# Fitting an antibody Fv to a helical face of SdhE

This site asks a binder to cover exposed aliphatic side chains while also accommodating bare backbone, a histidine and charged groups that are costly to strip of water. The target is the FAD assembly factor SdhE from Alphaproteobacteria, and the binder is an antibody Fv. All structures and binding outcomes here come from computation, and none has been measured.

Target sequence: MTDDLEAARKRLSYRAHHRGTKEMDLILGPFADLFLPGYDATKLARFEAVLDQSDADLLSWVTGQSPLGQGADIELLGEVVAFAHKGLAK

Starting Fv: VH: EVQLVESGGGLVQPGGSLRLSCAASGFPVKYYEMHWVRQAPGKGLEWVASILAIGDETYYADSVKGRFTISADTSKNTAYLQMNSLRAEDTAVYYCARFVKIPVLPFFSAYWGQGTLVTVSS VL: DIQMTQSPSSLSASVGDRVTITCRASQSIDDGLAWYQQKPGKAPKLLIYSADNLESGVPSRFSGSRSGTDFTLTISSLQPEDFATYYCQQYEFDPYTFGEGTKVEIK

Backbone model:
């Protein structure tokens, strides 16, 4: 159970750092580094669903060029948006 | 569609108070920086205050610090500017704005409301 | 706070002229500068961000450039609809601050 959780964290961290665009790597990679260590299985599943969105959609939401979409995880996406605006490059 | 609608402007005597509202639609204010910018008649733009509600972060221009309070009610998707101890030099059109800055990208965007006039005069 | 010194305060030009407007930051702001157009009775409209990136829907006669702390807005061929006041804004550091504005009048 704990090993499966850590494997999921590593897999999702890898996906966050290896997007199809440089822009989303620079946002999601650092986000994952900061937050994924504290996620339980439920939150990791929510984050996986965010990672399943296209980079074009994610970038449009993060920049505020499109409204956060219905059916998206608005709370988790909003946390990503706020992180991106703060410029937390740690 | 992103929209910002200011309200609460009007005529007030020096030393008085007003509360401005900025009703937002098309995005949740909780996660975005909300700003107030004012423009005195015939003058330029002056930044007044900002809030990021999720982080409880507020900032003020020196000219209004201690007199104005920015806040947000995320359940009503509305930002506020409480203006106390008003002076003649506070007379201006007050704009609500959403500025989006992404420091790791070459990106910035801005949405503005239409403004609400505050007149401070005897 | 970062002061933005904008010049000129006003200018008068003919349709077809090349117009330049400058802003100088009191310290380095990297590329964290936007240009706005404002017409009477209206809110400012974003033209350029990150010093030289043209906002979507803005005509290509508008361009921006940077040299150190000096920033320039250029209108390559002034049109009648370009009568307005133009402002720069730095957003590299809180608080975001504006230049004093440049009023462009068309003869």

Binder residues carry H: or L: for the heavy or light chain and are numbered sequentially along each, not by an antibody scheme. Unprefixed residues, such as the histidine H85, belong to the target.

At the start, CDR-H3 lies across E23, L26, the stretch from V62 to Q65, and H85. CDR-H1 meets W61, G78, V81 and H85, while CDR-H2 touches K86. Each candidate is built on the incumbent, the best design so far, and compared with it.

## 1. H:I102V/L:P95L

The binder is changed by H:I102V/L:P95L, and predicted binding improves. In CDR-H3, the smaller H:V102 keeps the isoleucine's contact with V62 and adds A84. H:L105 now reaches L59, while H:P103 leaves H85. Position L:95 in CDR-L3 makes no lasting target contact with either side chain. A better-seated CDR-H3 is a plausible explanation, though the edits are not tested separately. Both pass into the new incumbent.

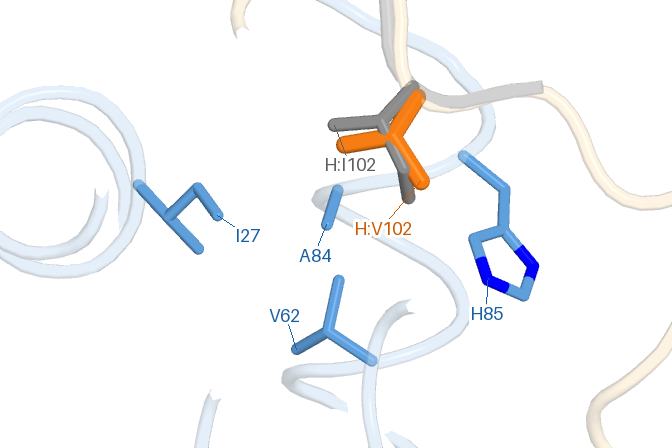
H:I102V near I27, V62, A84 and H85, with the old side chain gray, the new one orange and target residues blue. The close-ups each come from a single predicted structure, whose polar contacts are dashed; the discussion ignores those that don't recur across predictions.

## 2. H:Y32F/H:V102T

With H:Y32F/H:V102T built in, the target is predicted to find the Fv a looser partner. Removing the hydroxyl from H:Y32 in CDR-H1 removes its hydrogen bond to the W61 backbone. The ring keeps V81 and H85 but exchanges L68 for G64. H:T102 only grazes V62 and A84, perhaps because a hydroxyl suits that nonpolar spot poorly, and H:L105 loses L59. Either edit could be responsible, and neither is kept.

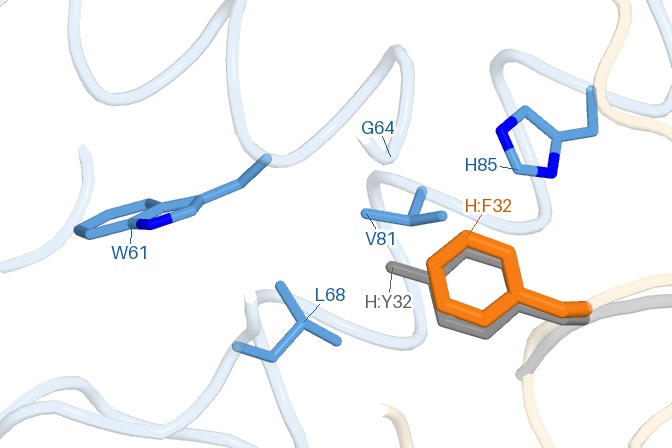
H:Y32F with W61, G64, L68, V81 and H85.

## 3. H:Y32F/H:L105Q

The computed reading on H:Y32F/H:L105Q is probably a worse binder. H:F32 again gives up the W61 hydrogen bond and L68. In CDR-H3, H:Q105 stays against E23 but loses L59, a natural partner for leucine and a poor one for an amide. A new salt bridge from H:E33 to K86 apparently does not compensate. The incumbent stands.

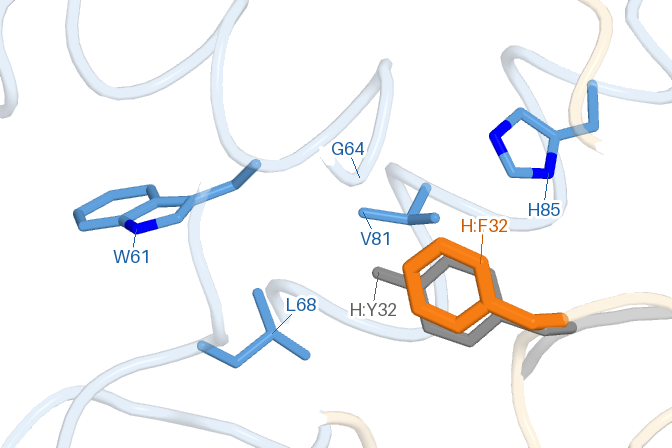
H:Y32F beside W61, G64, L68, V81 and H85.

## 4. H:I54F/H:F107M

H:I54F/H:F107M brings a predicted loss of binding. In CDR-H2, H:F54 retains E79 and adds A82. In CDR-H3, H:M107 lies against T63 as the phenylalanine did, but H:L105 comes off L59. A flexible methionine may brace the loop less well than a ring, although its effect cannot be separated from that of H:I54F. Both are dropped.

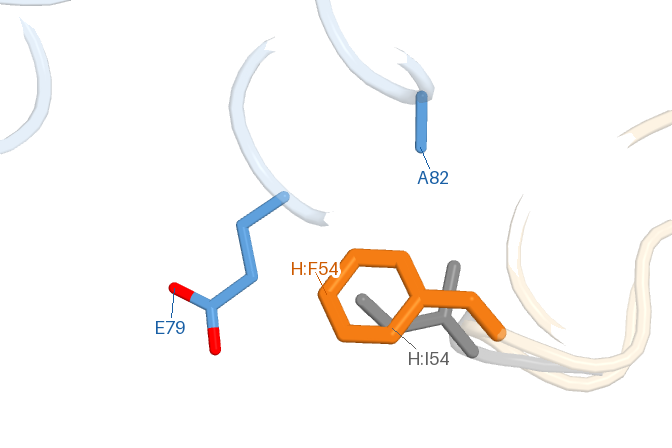
H:I54F with E79 and A82.

## 5. H:K101G

Given H:K101G, the Fv is expected to hold the target less tightly. This CDR-H3 lysine only brushes A84 and H85, and the glycine is similarly marginal at H85 and K86. The losses lie elsewhere: H:L52 leaves K86, the salt bridge from H:E57 to K86 breaks, and H:P103 leaves G87. Glycine's backbone freedom may unsettle the neighboring loops. The lysine stays.

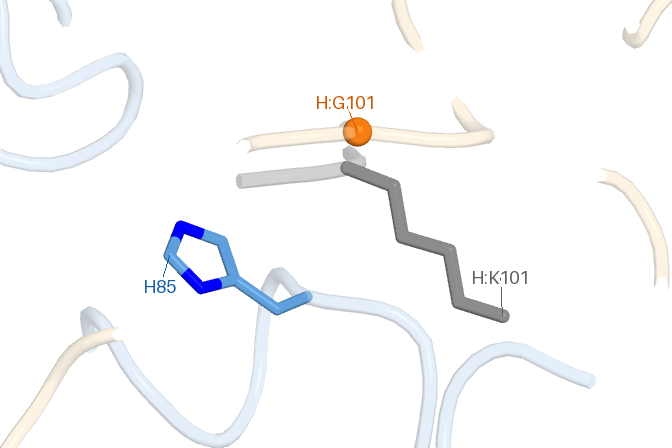
H:K101G next to H85.

## 6. H:V104G

For H:V104G, the prediction is a poorer binder. H:V104 in CDR-H3 rests on L26, whereas glycine has no side chain to offer and makes no stable contact. H:L105 also loses L59. This lone edit suggests that the valine both covers hydrophobic surface and helps position its neighbor, and the incumbent keeps it.

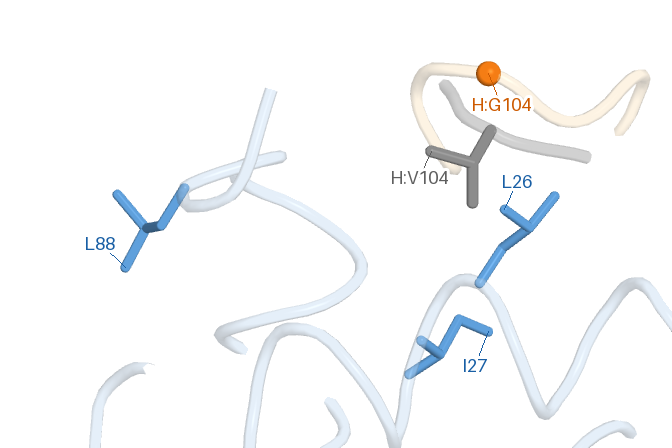
H:V104G with L26, I27 and L88.

## 7. H:V100I

After H:V100I, modelled binding strengthens. This CDR-H3 position touches T63 and H85 before and after, but isoleucine adds a carbon while preserving the β-branch. Further along the loop H:V104 gains I27, while H:Y32 loses its hydrogen bond to W61. Fuller nonpolar packing seems to outweigh that bond. This candidate becomes the incumbent.

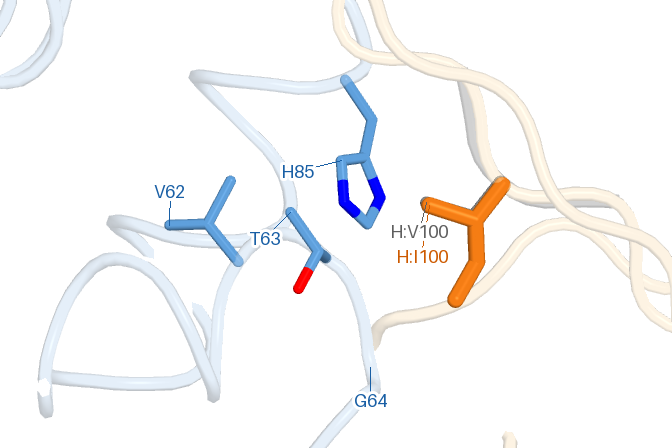
H:V100I among V62, T63, G64 and H85.

## 8. H:Y32R/H:R98N/H:P103L

Engineering in H:Y32R/H:R98N/H:P103L gives the target a far looser partner in the prediction. H:R32 merely skims V81 and H85 and no longer reaches L68, all surfaces the aromatic ring covered. At the base of CDR-H3, H:N98 loses the arginine's faint touch on G64.

H:L103 trades G87 for H85 and K86 and makes a backbone hydrogen bond with A84, but H:V104 loses I27 and H:L105 loses L59. The lost hydrophobic contacts are a likely cost, though no single edit can be blamed. All are discarded.

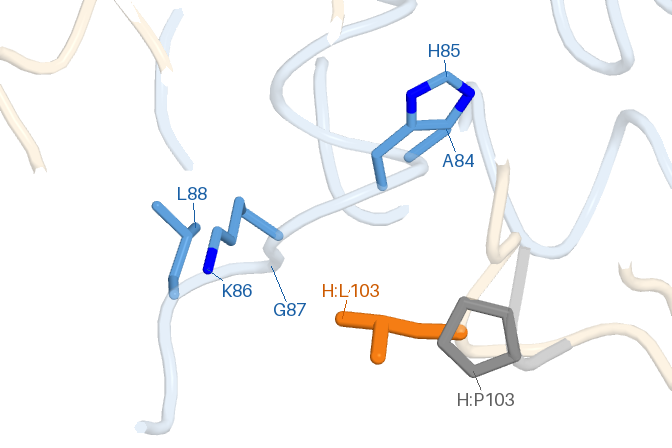
H:P103L with A84, H85, K86, G87 and L88.

## 9. H:E57D/L:F93Y

By computation, H:E57D/L:F93Y is probably a neutral change. The shorter H:D57 in CDR-H2 scarcely reaches K86, with which the glutamate formed a salt bridge. Neither aromatic at L:93 in CDR-L3 engages the target consistently. That particular bridge thus looks dispensable, as solvent-exposed ion pairs often are. The incumbent is unchanged.

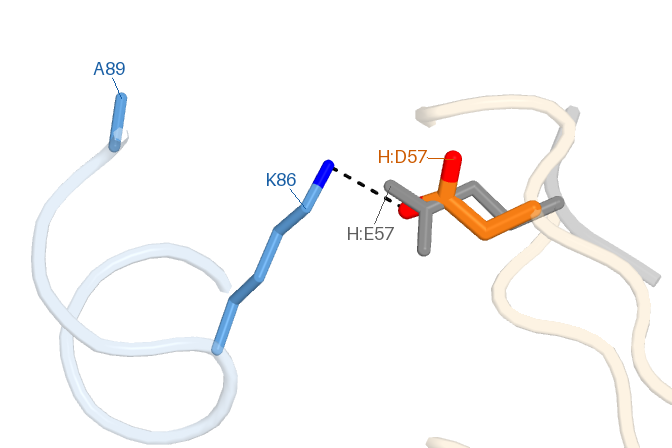
H:E57D near K86 and A89.

## 10. H:R98N/H:I100G/H:F107Y

Altering the binder by H:R98N/H:I100G/H:F107Y sharply impairs predicted binding. H:G100 hardly meets T63 and H85, and H:N98 has no persistent contact. H:Y107 keeps T63 and adds L59, but H:V104 and H:L105 lose I27 and L59, respectively. Backbone hydrogen bonds from H:Y32 to W61 and H:S109 to T63 appear without rescuing the design. The space vacated by H:I100 is a likely culprit, though it is not isolated here. Nothing is carried forward.

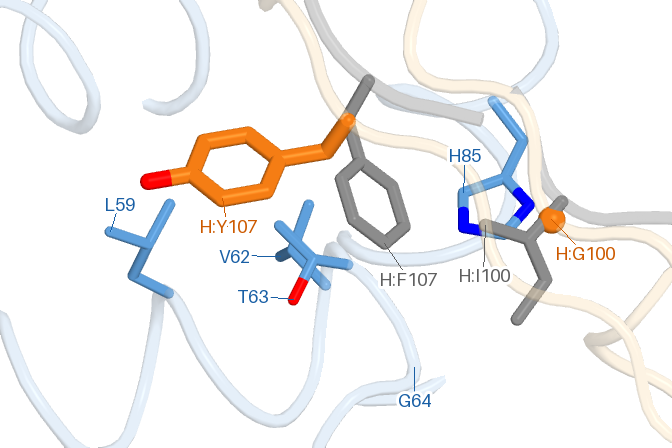
H:I100G/H:F107Y with L59, V62, T63, G64 and H85.

## 11. H:F107I

With H:F107I alone, the Fv is modelled as a weaker partner. Isoleucine still touches T63, yet the rest of the interface shifts as in the previous candidate: the hydrogen bonds to W61 and T63 appear, while H:V104 leaves I27 and H:L105 leaves L59. A flat ring here may support the loop in a way that a branched aliphatic cannot. H:F107 remains.

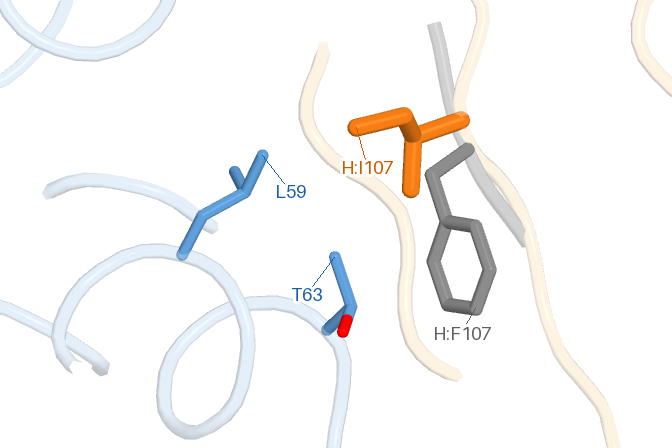
H:F107I with L59 and T63.

## 12. H:I100L/L:E92F

The computed verdict on H:I100L/L:E92F is probably a worse binder. H:L100 meets T63 and H85 as its isomer does, but H:V104 and H:L105 again let go of I27 and L59. Position L:92 in CDR-L3 has no regular target contact before or after. Branching at H:100 may therefore matter as well as volume, although an indirect light-chain effect is possible. The incumbent holds.

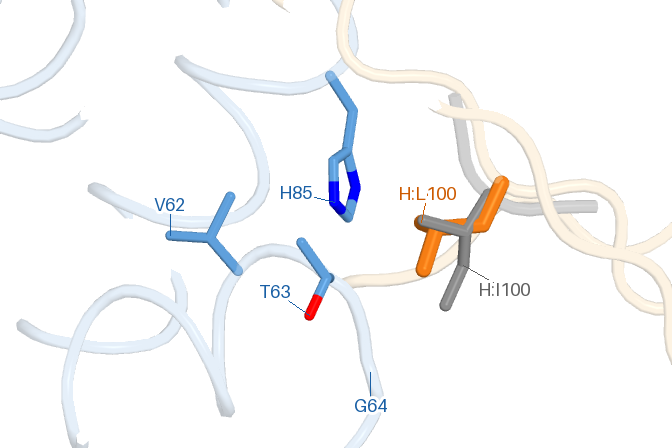
H:I100L among V62, T63, G64 and H85.

## 13. H:I100V/H:P103V

H:I100V/H:P103V lowers predicted affinity. H:V100 retains T63 and H85, while H:V103 exchanges G87 for K86 and a backbone hydrogen bond with A84. CDR-H1 gains contacts, including the bond to W61, but CDR-H3 loses I27 and L59, and the H:E57 salt bridge breaks. Reversing the favorable edit of candidate 7 could suffice to explain this, so the proline's own role is uncertain. Neither edit is kept.

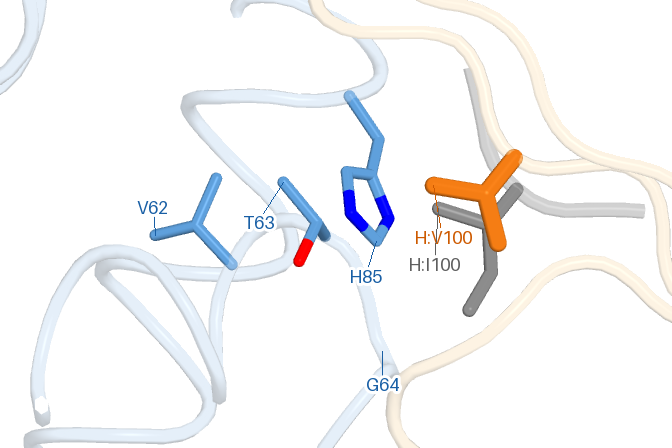
H:I100V with V62, T63, G64 and H85.

## 14. H:F107Y

If H:F107Y is introduced by itself, the target is predicted to find an essentially unchanged partner. Tyrosine sits on T63 as phenylalanine does, and no other contact changes. Set beside the isoleucine result, this suggests that the ring matters and the hydroxyl is simply tolerated. The incumbent keeps phenylalanine.

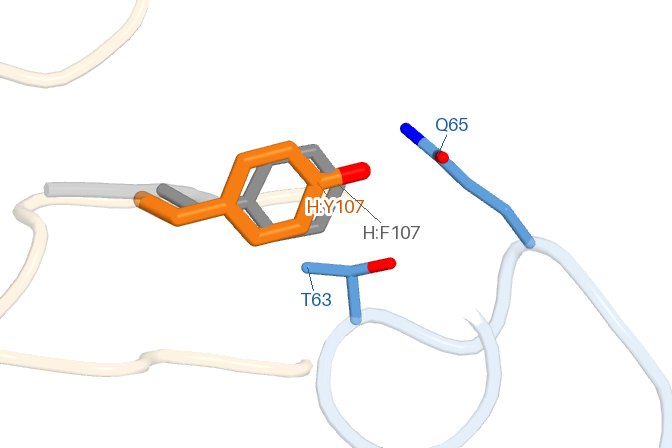
H:F107Y with T63 and Q65.

## 15. H:D56G

The model reads H:D56G as probably neutral for binding. Neither aspartate nor glycine at this CDR-H2 position makes a sustained target contact, so removing the carboxylate has little to disturb at the interface. The edit is not adopted.

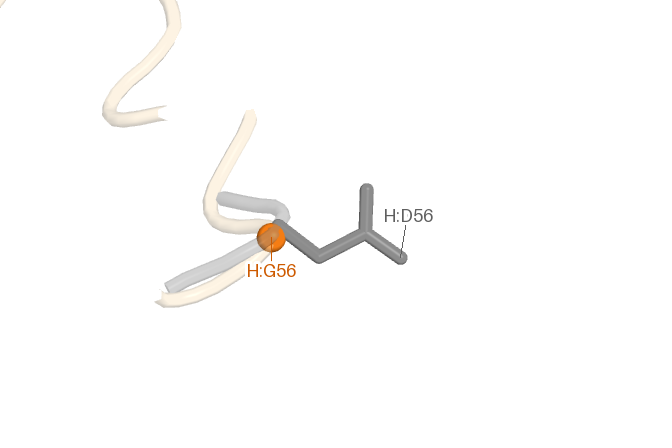
H:D56G, with no target residue close enough to be drawn.

## 16. H:Y32F/H:E57I/H:F107Y

Changing the binder by H:Y32F/H:E57I/H:F107Y enhances predicted binding. H:F32 keeps L68, V81 and H85. Unlike in candidates 2 and 3, the tyrosine it replaces has no hydrogen bond to W61 to lose, which may make the swap cheaper. H:Y107 stays on T63.

H:I57 gives up the salt bridge and only brushes K86 and A89, but H:E33 and L:D94 now pair with K86, and H:V102 gains packing against A84. The new arrangement around the lysine may help, though no edit earns the credit alone. All three enter the incumbent.

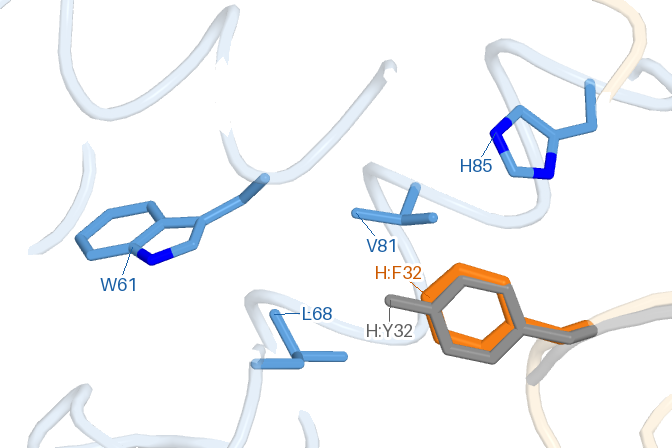
H:Y32F with W61, L68, V81 and H85.

## 17. H:Y31L/H:I100H

With H:Y31L/H:I100H, the Fv is expected to be a much looser partner. In CDR-H1, H:L31 keeps G78 and adds W61. H:H100 retains T63 and hydrogen-bonds to the V62 backbone, but loses H85. The whole binding pose shifts: H:E33 picks up H85, H:F32 leaves it, and both H:F32 and H:P28 come off L68. A polar, flat imidazole may fit poorly where isoleucine sat, though H:Y31L could contribute. Both edits are rejected.

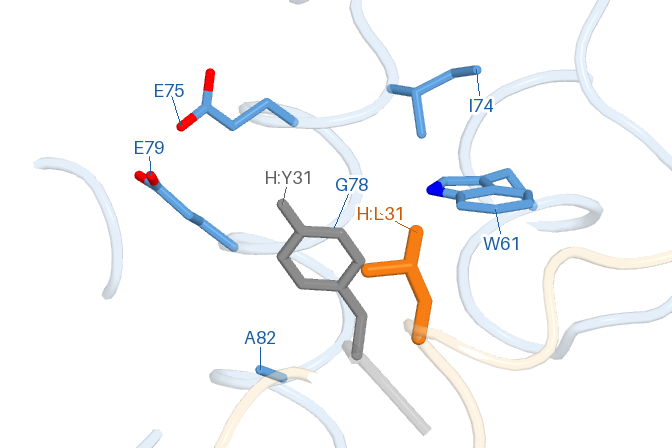
H:Y31L with W61, I74, E75, G78, E79 and A82.

## The resulting Fv

The best design is candidate 16, carrying H:Y32F/H:E57I/H:V100I/H:I102V/H:F107Y/L:P95L. It is predicted to bind far better than the starting Fv, and its interface is modelled with confidence.

Final sequence: VH: EVQLVESGGGLVQPGGSLRLSCAASGFPVKYFEMHWVRQAPGKGLEWVASILAIGDITYYADSVKGRFTISADTSKNTAYLQMNSLRAEDTAVYYCARFIKVPVLPYFSAYWGQGTLVTVSS VL: DIQMTQSPSSLSASVGDRVTITCRASQSIDDGLAWYQQKPGKAPKLLIYSADNLESGVPSRFSGSRSGTDFTLTISSLQPEDFATYYCQQYEFDLYTFGEGTKVEIK

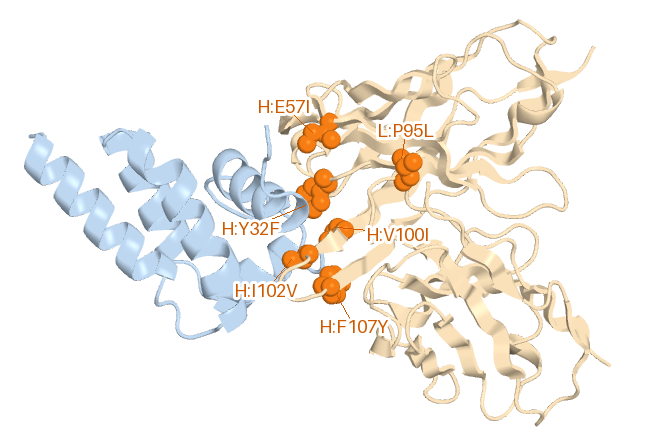
The final complex, with the target pale blue, the binder pale orange and side chains that differ from the start as orange spheres.

## What this target wants

The predictions favor a nonpolar CDR-H3 of closely matched shape. They prefer β-branched isoleucine at H:100 against T63 and H85, valine at H:102 against V62 and A84, and phenylalanine or tyrosine at H:107 over T63. H:V104 should cover L26 and I27, and H:L105 should reach L59 as well as E23. Loss of the L59 contact accompanies most of the weaker candidates.

Around that core, the models favor an aromatic at H:32 against L68, V81 and H85, and acidic partners for K86, supplied in the best design by H:E33 and L:D94. H:56 tolerates glycine, and the H:E57 salt bridge appears expendable.

The predictions argue against glycine at H:101 or H:104 and isoleucine at H:107. Less directly, because other edits came along, they discourage glycine or leucine at H:100, replacing H:P103, and polar or charged substitutes at H:32, H:100, H:102 or H:105. Here, a backbone hydrogen bond gained at the expense of hydrophobic packing is predicted to be a poor trade.